# Shaping a nanobody against an archaeal RNA-binding protein

The target is an RNA-binding protein from Thermosphaera aggregans, possibly a single domain of it. The site centers on a stretch of strand from Arg43 to Ile48, where hydrophobic and charged side chains lie side by side.

Target sequence: MKKLGRVEQVTRDGNLVISCETPDAPRIIGLSVYDEEMRRIGRIVDLIGRVEEPRAVVKLENPEIASTIKPGTLYYYKPVSEGKPRRGRRGGRR

Starting nanobody: QVQLQESGGGLVQPGGSLRLSCAASGTNSLTYGAGWYRQAPGKERELVASITSDGNTWYAESVEGRFTISRDNVKNTLYLQMNSLKPEDTAMYYCRDYYYDSWGQGTQVTVSS

Predicted starting complex, target first:
Amino acid sequence: MKKLGRVEQVTRDGNLVISCETPDAPRIIGLSVYDEEMRRIGRIVDLIGRVEEPRAVVKLENPEIASTIKPGTLYYYKPVSEGKPRRGRRGGRR
Amino acid sequence: QVQLQESGGGLVQPGGSLRLSCAASGTNSLTYGAGWYRQAPGKERELVASITSDGNTWYAESVEGRFTISRDNVKNTLYLQMNSLKPEDTAMYYCRDYYYDSWGQGTQVTVSS
Repeated sequence: MKKLGRVEQVTRDGNLVISCETPDAPRIIGLSVYDEEMRRIGRIVDLIGRVEEPRAVVKLENPEIASTIKPGTLYYYKPVSEGKPRRGRRGGRR
Repeated sequence: QVQLQESGGGLVQPGGSLRLSCAASGTNSLTYGAGWYRQAPGKERELVASITSDGNTWYAESVEGRFTISRDNVKNTLYLQMNSLKPEDTAMYYCRDYYYDSWGQGTQVTVSS
């Protein structure tokens, strides 16, 4: 799990806006979002804001929890290996 | 709900151009991000290009400088302009709406002499 970022706000539609703390944006669009207990809470459906200050828009799996989510809450994503070198046979560190 | 329909694929010679279209029913794809993926025979599906709601784009290194993703909010349509096509661009191309996690049926692009 890698840190996605902290909630800035919840939109009128019940989506989260999260300040991205990862250099992997914009490759993270479409990935699942997890809480600190590794429960899937939703999906990254958009990236907005300046390139150097991107924000992820997260559609919640269960929109009803939107009212319980506090600004500053930290969420996570699973890194993807798409386009990255494979490590199995090299013996190198990664 | 969003339904996606791709078109514009076909057979083209190396160095040629094609423009793919993805017509979306519904307005949520125009509000959120969308992308083009491709899958060549024997390979995994890969992200080719994506576009965000505010118009920022990303391209895979293998297509950067040759492909352009764009969106027409009036027609509710996603585009992929493909220039300087190479045989390695041969694949089935799919559009994806991230909000609904919906995929089109795909359109075949074949680059062959």

Residues are numbered sequentially along each chain, without an antibody numbering scheme. All structures here are computer models, and all effects on binding are predicted from them rather than measured.

At the start, the nanobody's CDR1 lies along target Val45 and Asp46, CDR2 runs from Asp46 toward Gly49 and Pro26, and CDR3 covers Ile29, Arg43 and Lys59. Each variant is compared with the baseline, the best design so far, and every replacement is in the nanobody.

## The central strand

S53P/Y99A is predicted to bind far worse, and no reliable pose emerges. Binder Ser53 makes backbone and side-chain hydrogen bonds to target Asp46, while binder Tyr99 rests on Val45 and Lys59. Proline lacks both a backbone NH and a hydroxyl, and alanine lacks the ring, so either could be responsible.

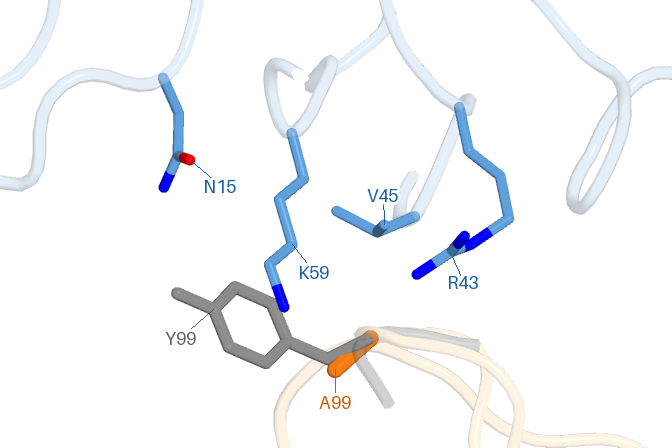
Y99A, laid onto the earlier pose near target Arg43, Val45 and Lys59, with the old side chain gray, the new one orange and target residues blue. Each close-up shows one of several predicted models, with close polar atoms joined by dashes; the text goes by what most predictions agree on, which may be fewer bonds.

N28G/Y32H, both in CDR1, is expected to enhance affinity and becomes the baseline. Binder His32 lies against target Val45 as well as Asp46, where tyrosine met only Asp46. Position 28 has no lasting contact before or after. The added contact may help, but an indirect effect of glycine on the loop is also possible.

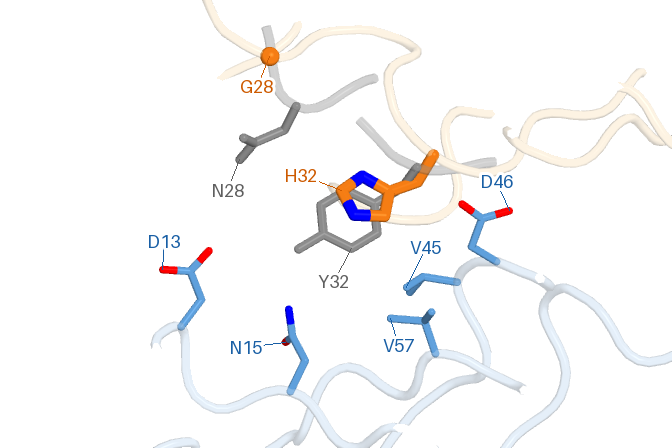
Y32H and N28G, with target Asn15, Val45, Asp46 and Val57.

## CDR3 and the surface around Ile29

With H32N/Y98Q/Y99F, predicted affinity decreases sharply and the nanobody cannot be placed with confidence. In the baseline, binder Tyr98 spreads over target Ile29, Gly30 and Val45 and makes a backbone hydrogen bond to Arg43. Amides at 32 and 98 would cover this largely nonpolar surface less well than rings, a plausible cause.

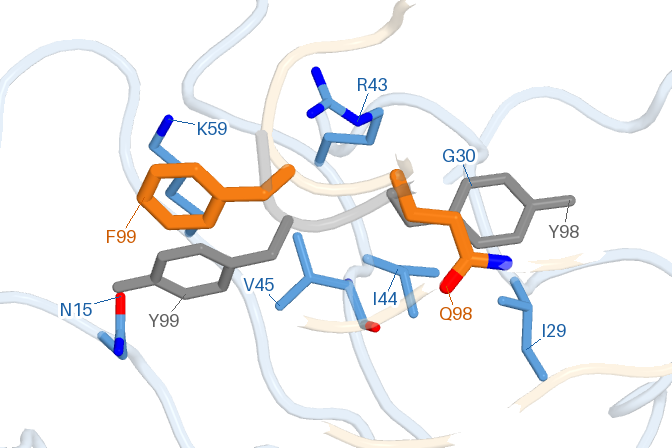
Y98Q and Y99F, with target Ile29, Arg43, Val45 and Lys59.

S50K/Y98H is computed to be strongly unfavorable, with no dependable pose. Histidine offers a smaller, more polar ring than binder Tyr98. In CDR2, Ser50 only grazes target Pro26 and Ile29, and a long, charged lysine may be hard to accommodate there.

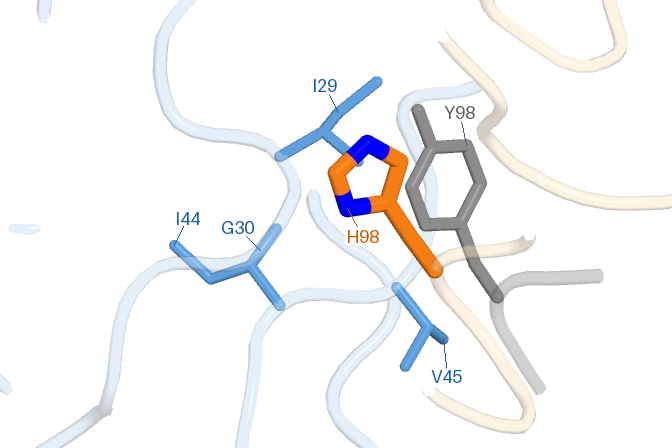
Y98H, with target Ile29, Gly30 and Val45.

R96D/Y98K is expected to reduce affinity greatly, and the binding mode becomes uncertain. Binder Arg96 sits near the like charge of target Arg43, so aspartate could in principle be attractive. Any such gain may be outweighed by putting a charged lysine where Tyr98 covers hydrophobic residues.

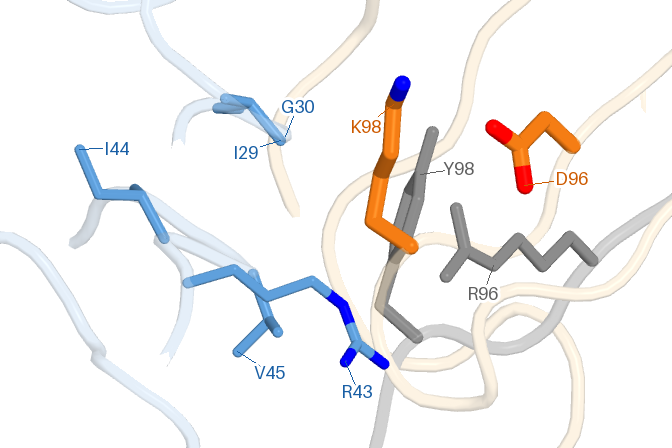
Y98K and R96D, with target Ile29, Arg43 and Val45.

H32L/T52V/Y98W is predicted to be highly damaging and yields no trustworthy complex. The original binder residues touch target Val45 and Asp46 (His32), Leu47 (Thr52) and the Ile29 patch (Tyr98). All three replacements are more hydrophobic, which suggests that hydrophobicity cannot stand in for shape.

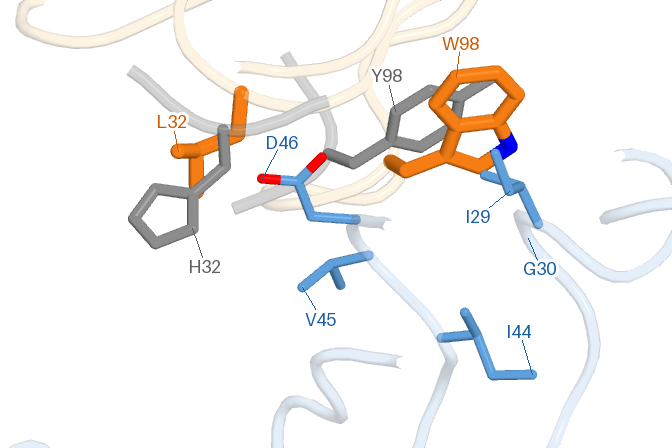
Y98W and H32L, with target Ile29, Val45 and Asp46.

## CDR1 and CDR2 around Asp46

H32Y/D54V leaves predicted affinity about the same, so the baseline stays. Binder Tyr32 keeps the contacts with target Val45 and Asp46 and adds Val57. Val54 merely brushes Leu47, giving up aspartate's contact with Ile48 and its hydrogen bond to the Gly49 backbone. The gain and loss may cancel.

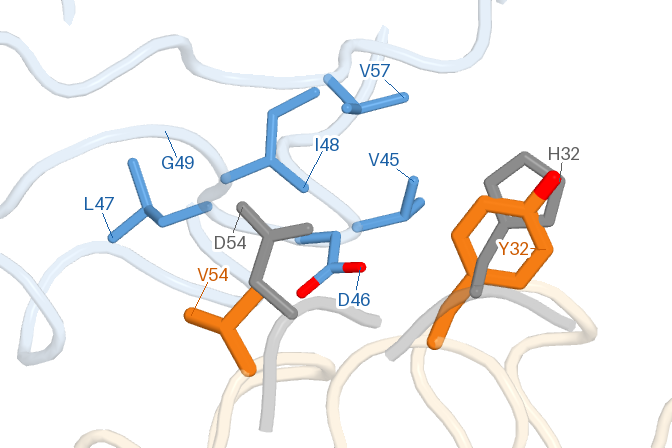
H32Y and D54V, with target Val45, Asp46, Gly49 and Val57.

Predicted affinity decreases steeply for T31I/T52D/Y99F. Binder Phe99 preserves tyrosine's contacts, and position 31 stays clear of the target. Asp52 still touches target Leu47 but brings a negative charge close to Asp46, and binder Asp54 loses its hold on Ile48 and Gly49. Charge repulsion is the likeliest explanation.

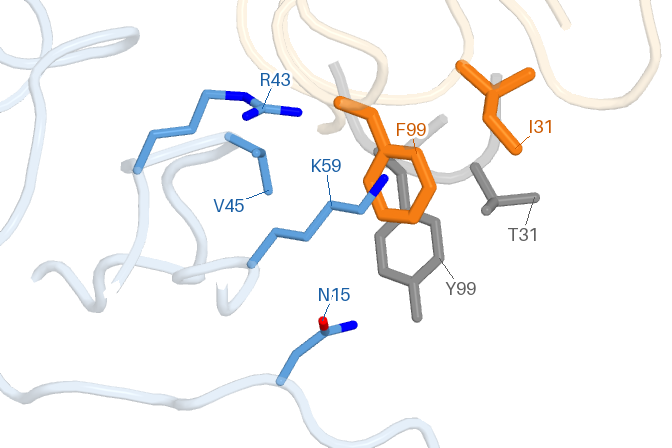
Y99F and T31I, with target Arg43, Val45 and Lys59.

G33A/A34M is predicted to be advantageous, and both CDR1 replacements are carried forward. Binder Ala33 rests against target Asp46, in place of glycine's backbone hydrogen bond with Val45, and Met34 makes no steady contact. Binder His32, Thr52 and Asp54 lose their packing against Asp46, Leu47 and Ile48, respectively. The contacts do not explain the gain, which might come from a better-supported loop.

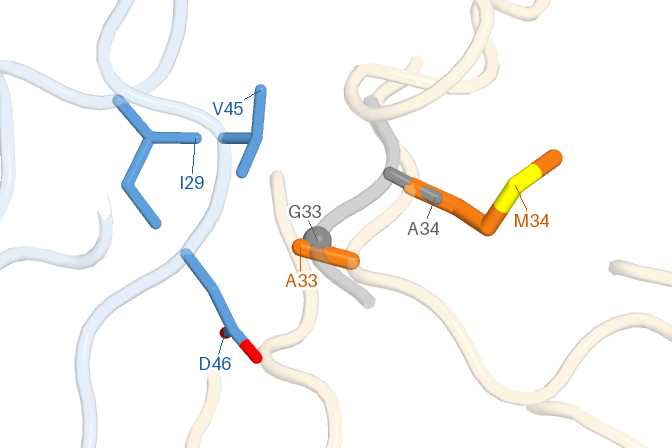
G33A and A34M, with target Ile29, Val45 and Asp46.

A33L/S53R is predicted to bind much worse, without a settled pose. Binder Ala33 and Ser53 are small residues directly against target Asp46. Although arginine complements its charge, the two larger side chains probably crowd this close approach.

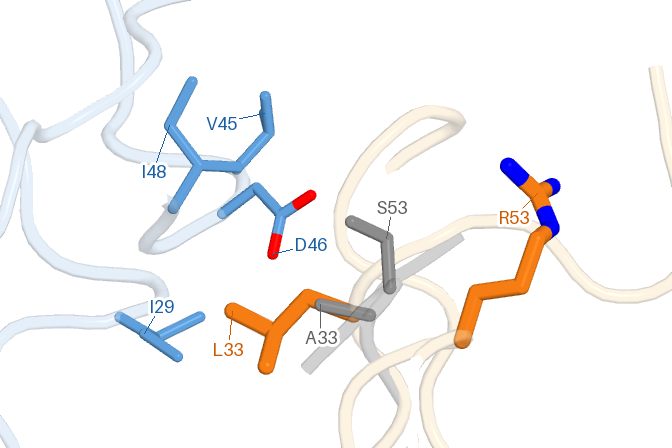
A33L and S53R, laid onto the earlier pose near target Ile29, Val45 and Asp46.

## The charged margins and their neighbors

W58D/R96K is computed to be roughly neutral and is not kept. In a shifted pose, binder Asp58 touches target Pro26 and Arg27 as tryptophan did, and adds a salt bridge to Arg27. Binder Lys96 is clear of Arg43, and Asp54 hydrogen-bonds to the Gly49 backbone. These apparent gains may be offset by the loss of the large ring.

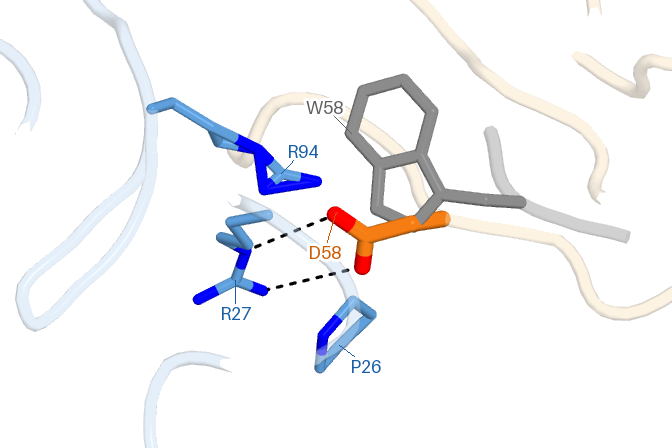
W58D, with target Pro26 and Arg27.

For R96G/Y98L, predicted affinity decreases markedly and no convincing pose remains. Glycine removes the positive charge near target Arg43 but may loosen CDR3. Leucine is hydrophobic, yet lacks the flat face that binder Tyr98 lays across Ile29, Gly30 and Val45.

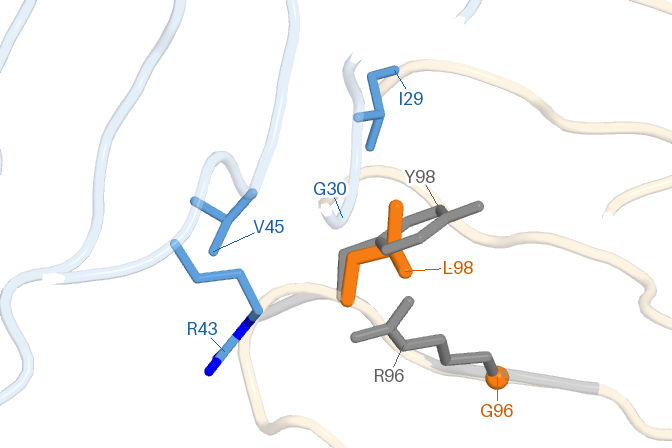
Y98L and R96G, laid onto the earlier pose near target Ile29, Arg43 and Val45.

T52D/Y99F/Y100T is expected to reduce affinity. The pose shifts, and binder Asp52 again sits near the like charge of target Asp46. Phe99 keeps its backbone hydrogen bonds but no longer packs against Lys59, and Thr100 loses tyrosine's light touch on that residue. Repulsion and thinner packing may both contribute.

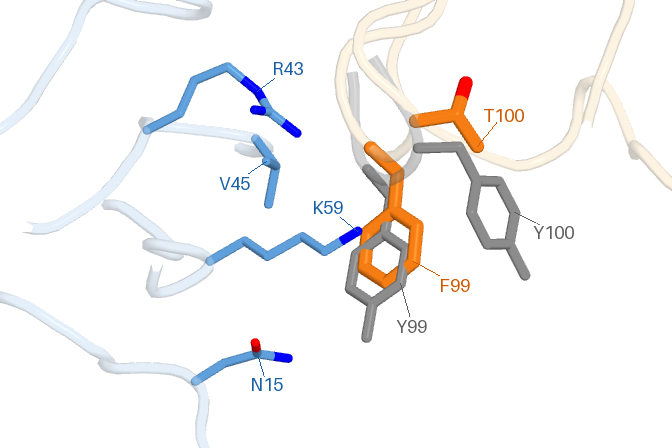
Y99F and Y100T, with target Arg43, Val45 and Lys59.

S53N/N56L/Y98M is computed to be very unfavorable. Binder Asn53 retains only the backbone hydrogen bond to target Asp46, and Met98 covers Ile29 and Val45 but misses Gly30. Binder Leu56 gains contact with Pro26, and Arg96 a hydrogen bond to the Gly30 backbone, but these apparently cannot repay the central losses.

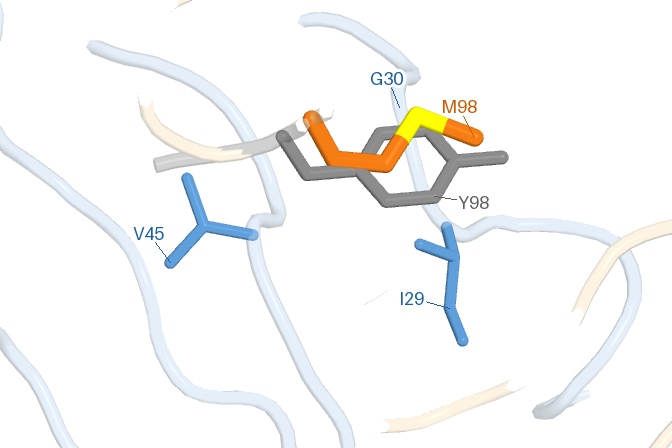
Y98M, with target Ile29, Gly30 and Val45.

T52E/Y100F is expected to reduce affinity severely, leaving the pose unresolved. Binder Tyr100 only skims target Arg43 and Lys59, so losing its hydroxyl seems the smaller change. Glutamate at 52, like aspartate, would put negative charge near Asp46.

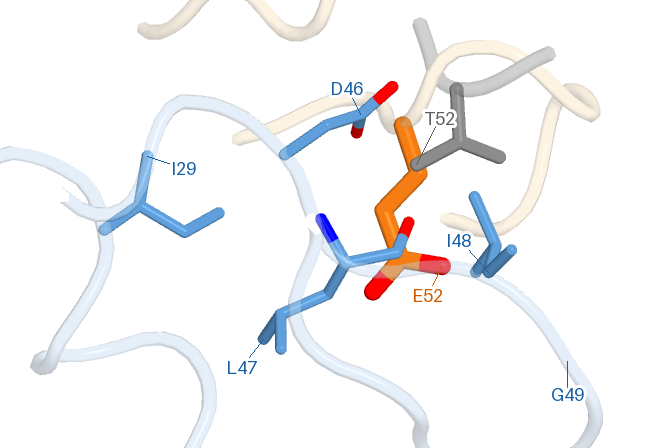
T52E, with target Ile29, Asp46 and Leu47.

## Along the strand from Arg43 to Val51

A33P/Y98I is predicted to be very damaging, and no credible placement is found. Proline constrains the binder backbone right beside target Asp46, while branched isoleucine replaces the ring over Ile29 and Gly30. Either could spoil the close fit.

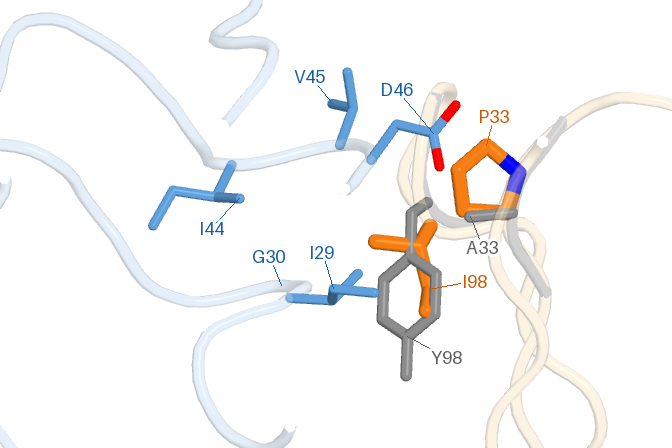
Y98I and A33P, laid onto the earlier pose near target Ile29, Val45 and Asp46.

D54V/Y99F is predicted to be tolerated, with no real gain, and the baseline stands. Binder Asp54 is by now only loosely against target Leu47 to Gly49, so valine has little to disrupt. Phe99 loses contact with Val45 but keeps Lys59 and both backbone hydrogen bonds. The hydroxyl at 99 thus looks dispensable, and Y99F is unlikely to explain the earlier losses.

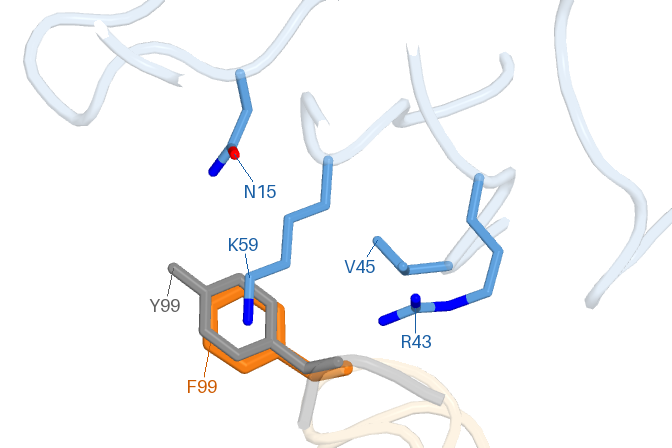
Y99F, with target Arg43, Val45 and Lys59.

With H32Y/N56R, predicted affinity increases, giving a new baseline in a shifted pose. Binder His32 has no steady contact in the preceding model, whereas Tyr32 lies against target Val45, Asp46 and Val57 and hydrogen-bonds to Asn15. Arg56 rests on Val51, which asparagine only grazed, and hydrogen-bonds to the Gly49 backbone. Binder Ala33 gains contact with Ile29 and a backbone hydrogen bond with Val45. H32Y brought no gain alongside D54V, so its value may depend on its neighbors.

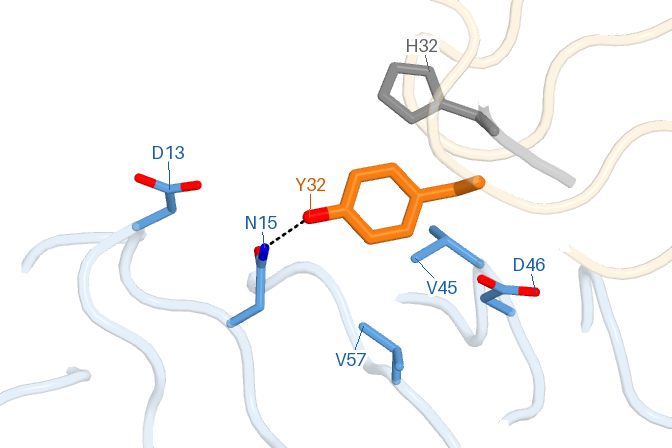
H32Y, with target Asn15, Val45, Asp46 and Val57.

T31R/D54G/W58F is predicted to bind better and is adopted. Binder Arg31 forms a salt bridge with target Asp13, where threonine only brushed Asp46. Gly54 gives up marginal contacts, Phe58 keeps Pro26 but leaves Arg27, and Arg56 loses its hydrogen bond to Gly49. The salt bridge is the most visible gain, though it is not tested alone.

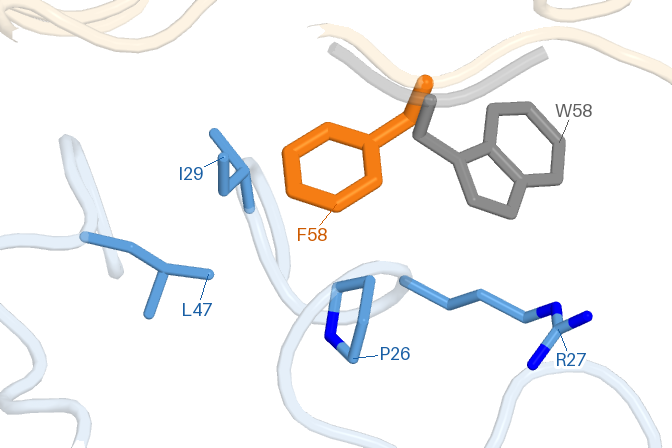
W58F, with target Pro26, Arg27 and Ile29.

## The complete interface

This last baseline is the best design overall, predicted to bind far better than the start and with a confidently modelled interface. It carries N28G/T31R/G33A/A34M/D54G/N56R/W58F, and position 32 is tyrosine again.

Final nanobody: QVQLQESGGGLVQPGGSLRLSCAASGTGSLRYAMGWYRQAPGKERELVASITSGGRTFYAESVEGRFTISRDNVKNTLYLQMNSLKPEDTAMYYCRDYYYDSWGQGTQVTVSS

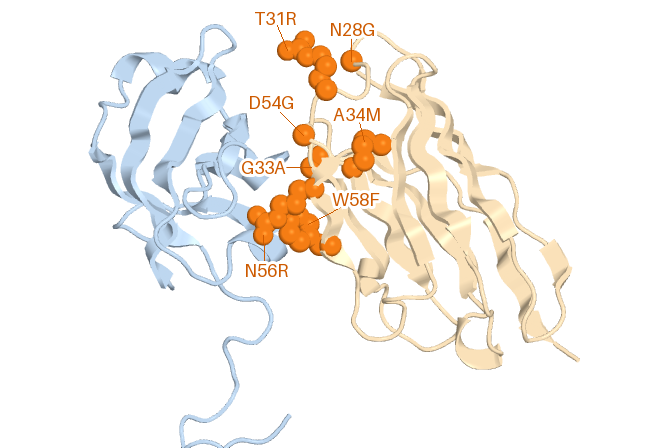
The final complex, with the target pale blue, the binder pale orange and side chains that differ from the start as orange spheres.

## What the target asks of a binder

The predictions favor a close fit along target Arg43 to Asp46. Binder Tyr98 covers Ile29, Gly30 and Val45, and every variant replacing it is predicted to bind far worse, although each carries other changes too. Position 99 appears to need an aromatic ring, tyrosine or phenylalanine, with backbone hydrogen bonds to Arg43 and Lys59. Near Asp46, the models favor small residues, Ala33 and the hydrogen-bonding Ser53, flanked by Tyr32 reaching to Asn15.

The margins allow more variety. The favored design sets binder Arg31 against target Asp13, Arg56 on Val51, Phe58 on Pro26 and Asp101 in a salt bridge with Arg43, while position 54 needs no side chain. The predictions argue against acidic residues at 52, against bulk or proline at 33 and 53, and against giving up Tyr98 for contacts elsewhere.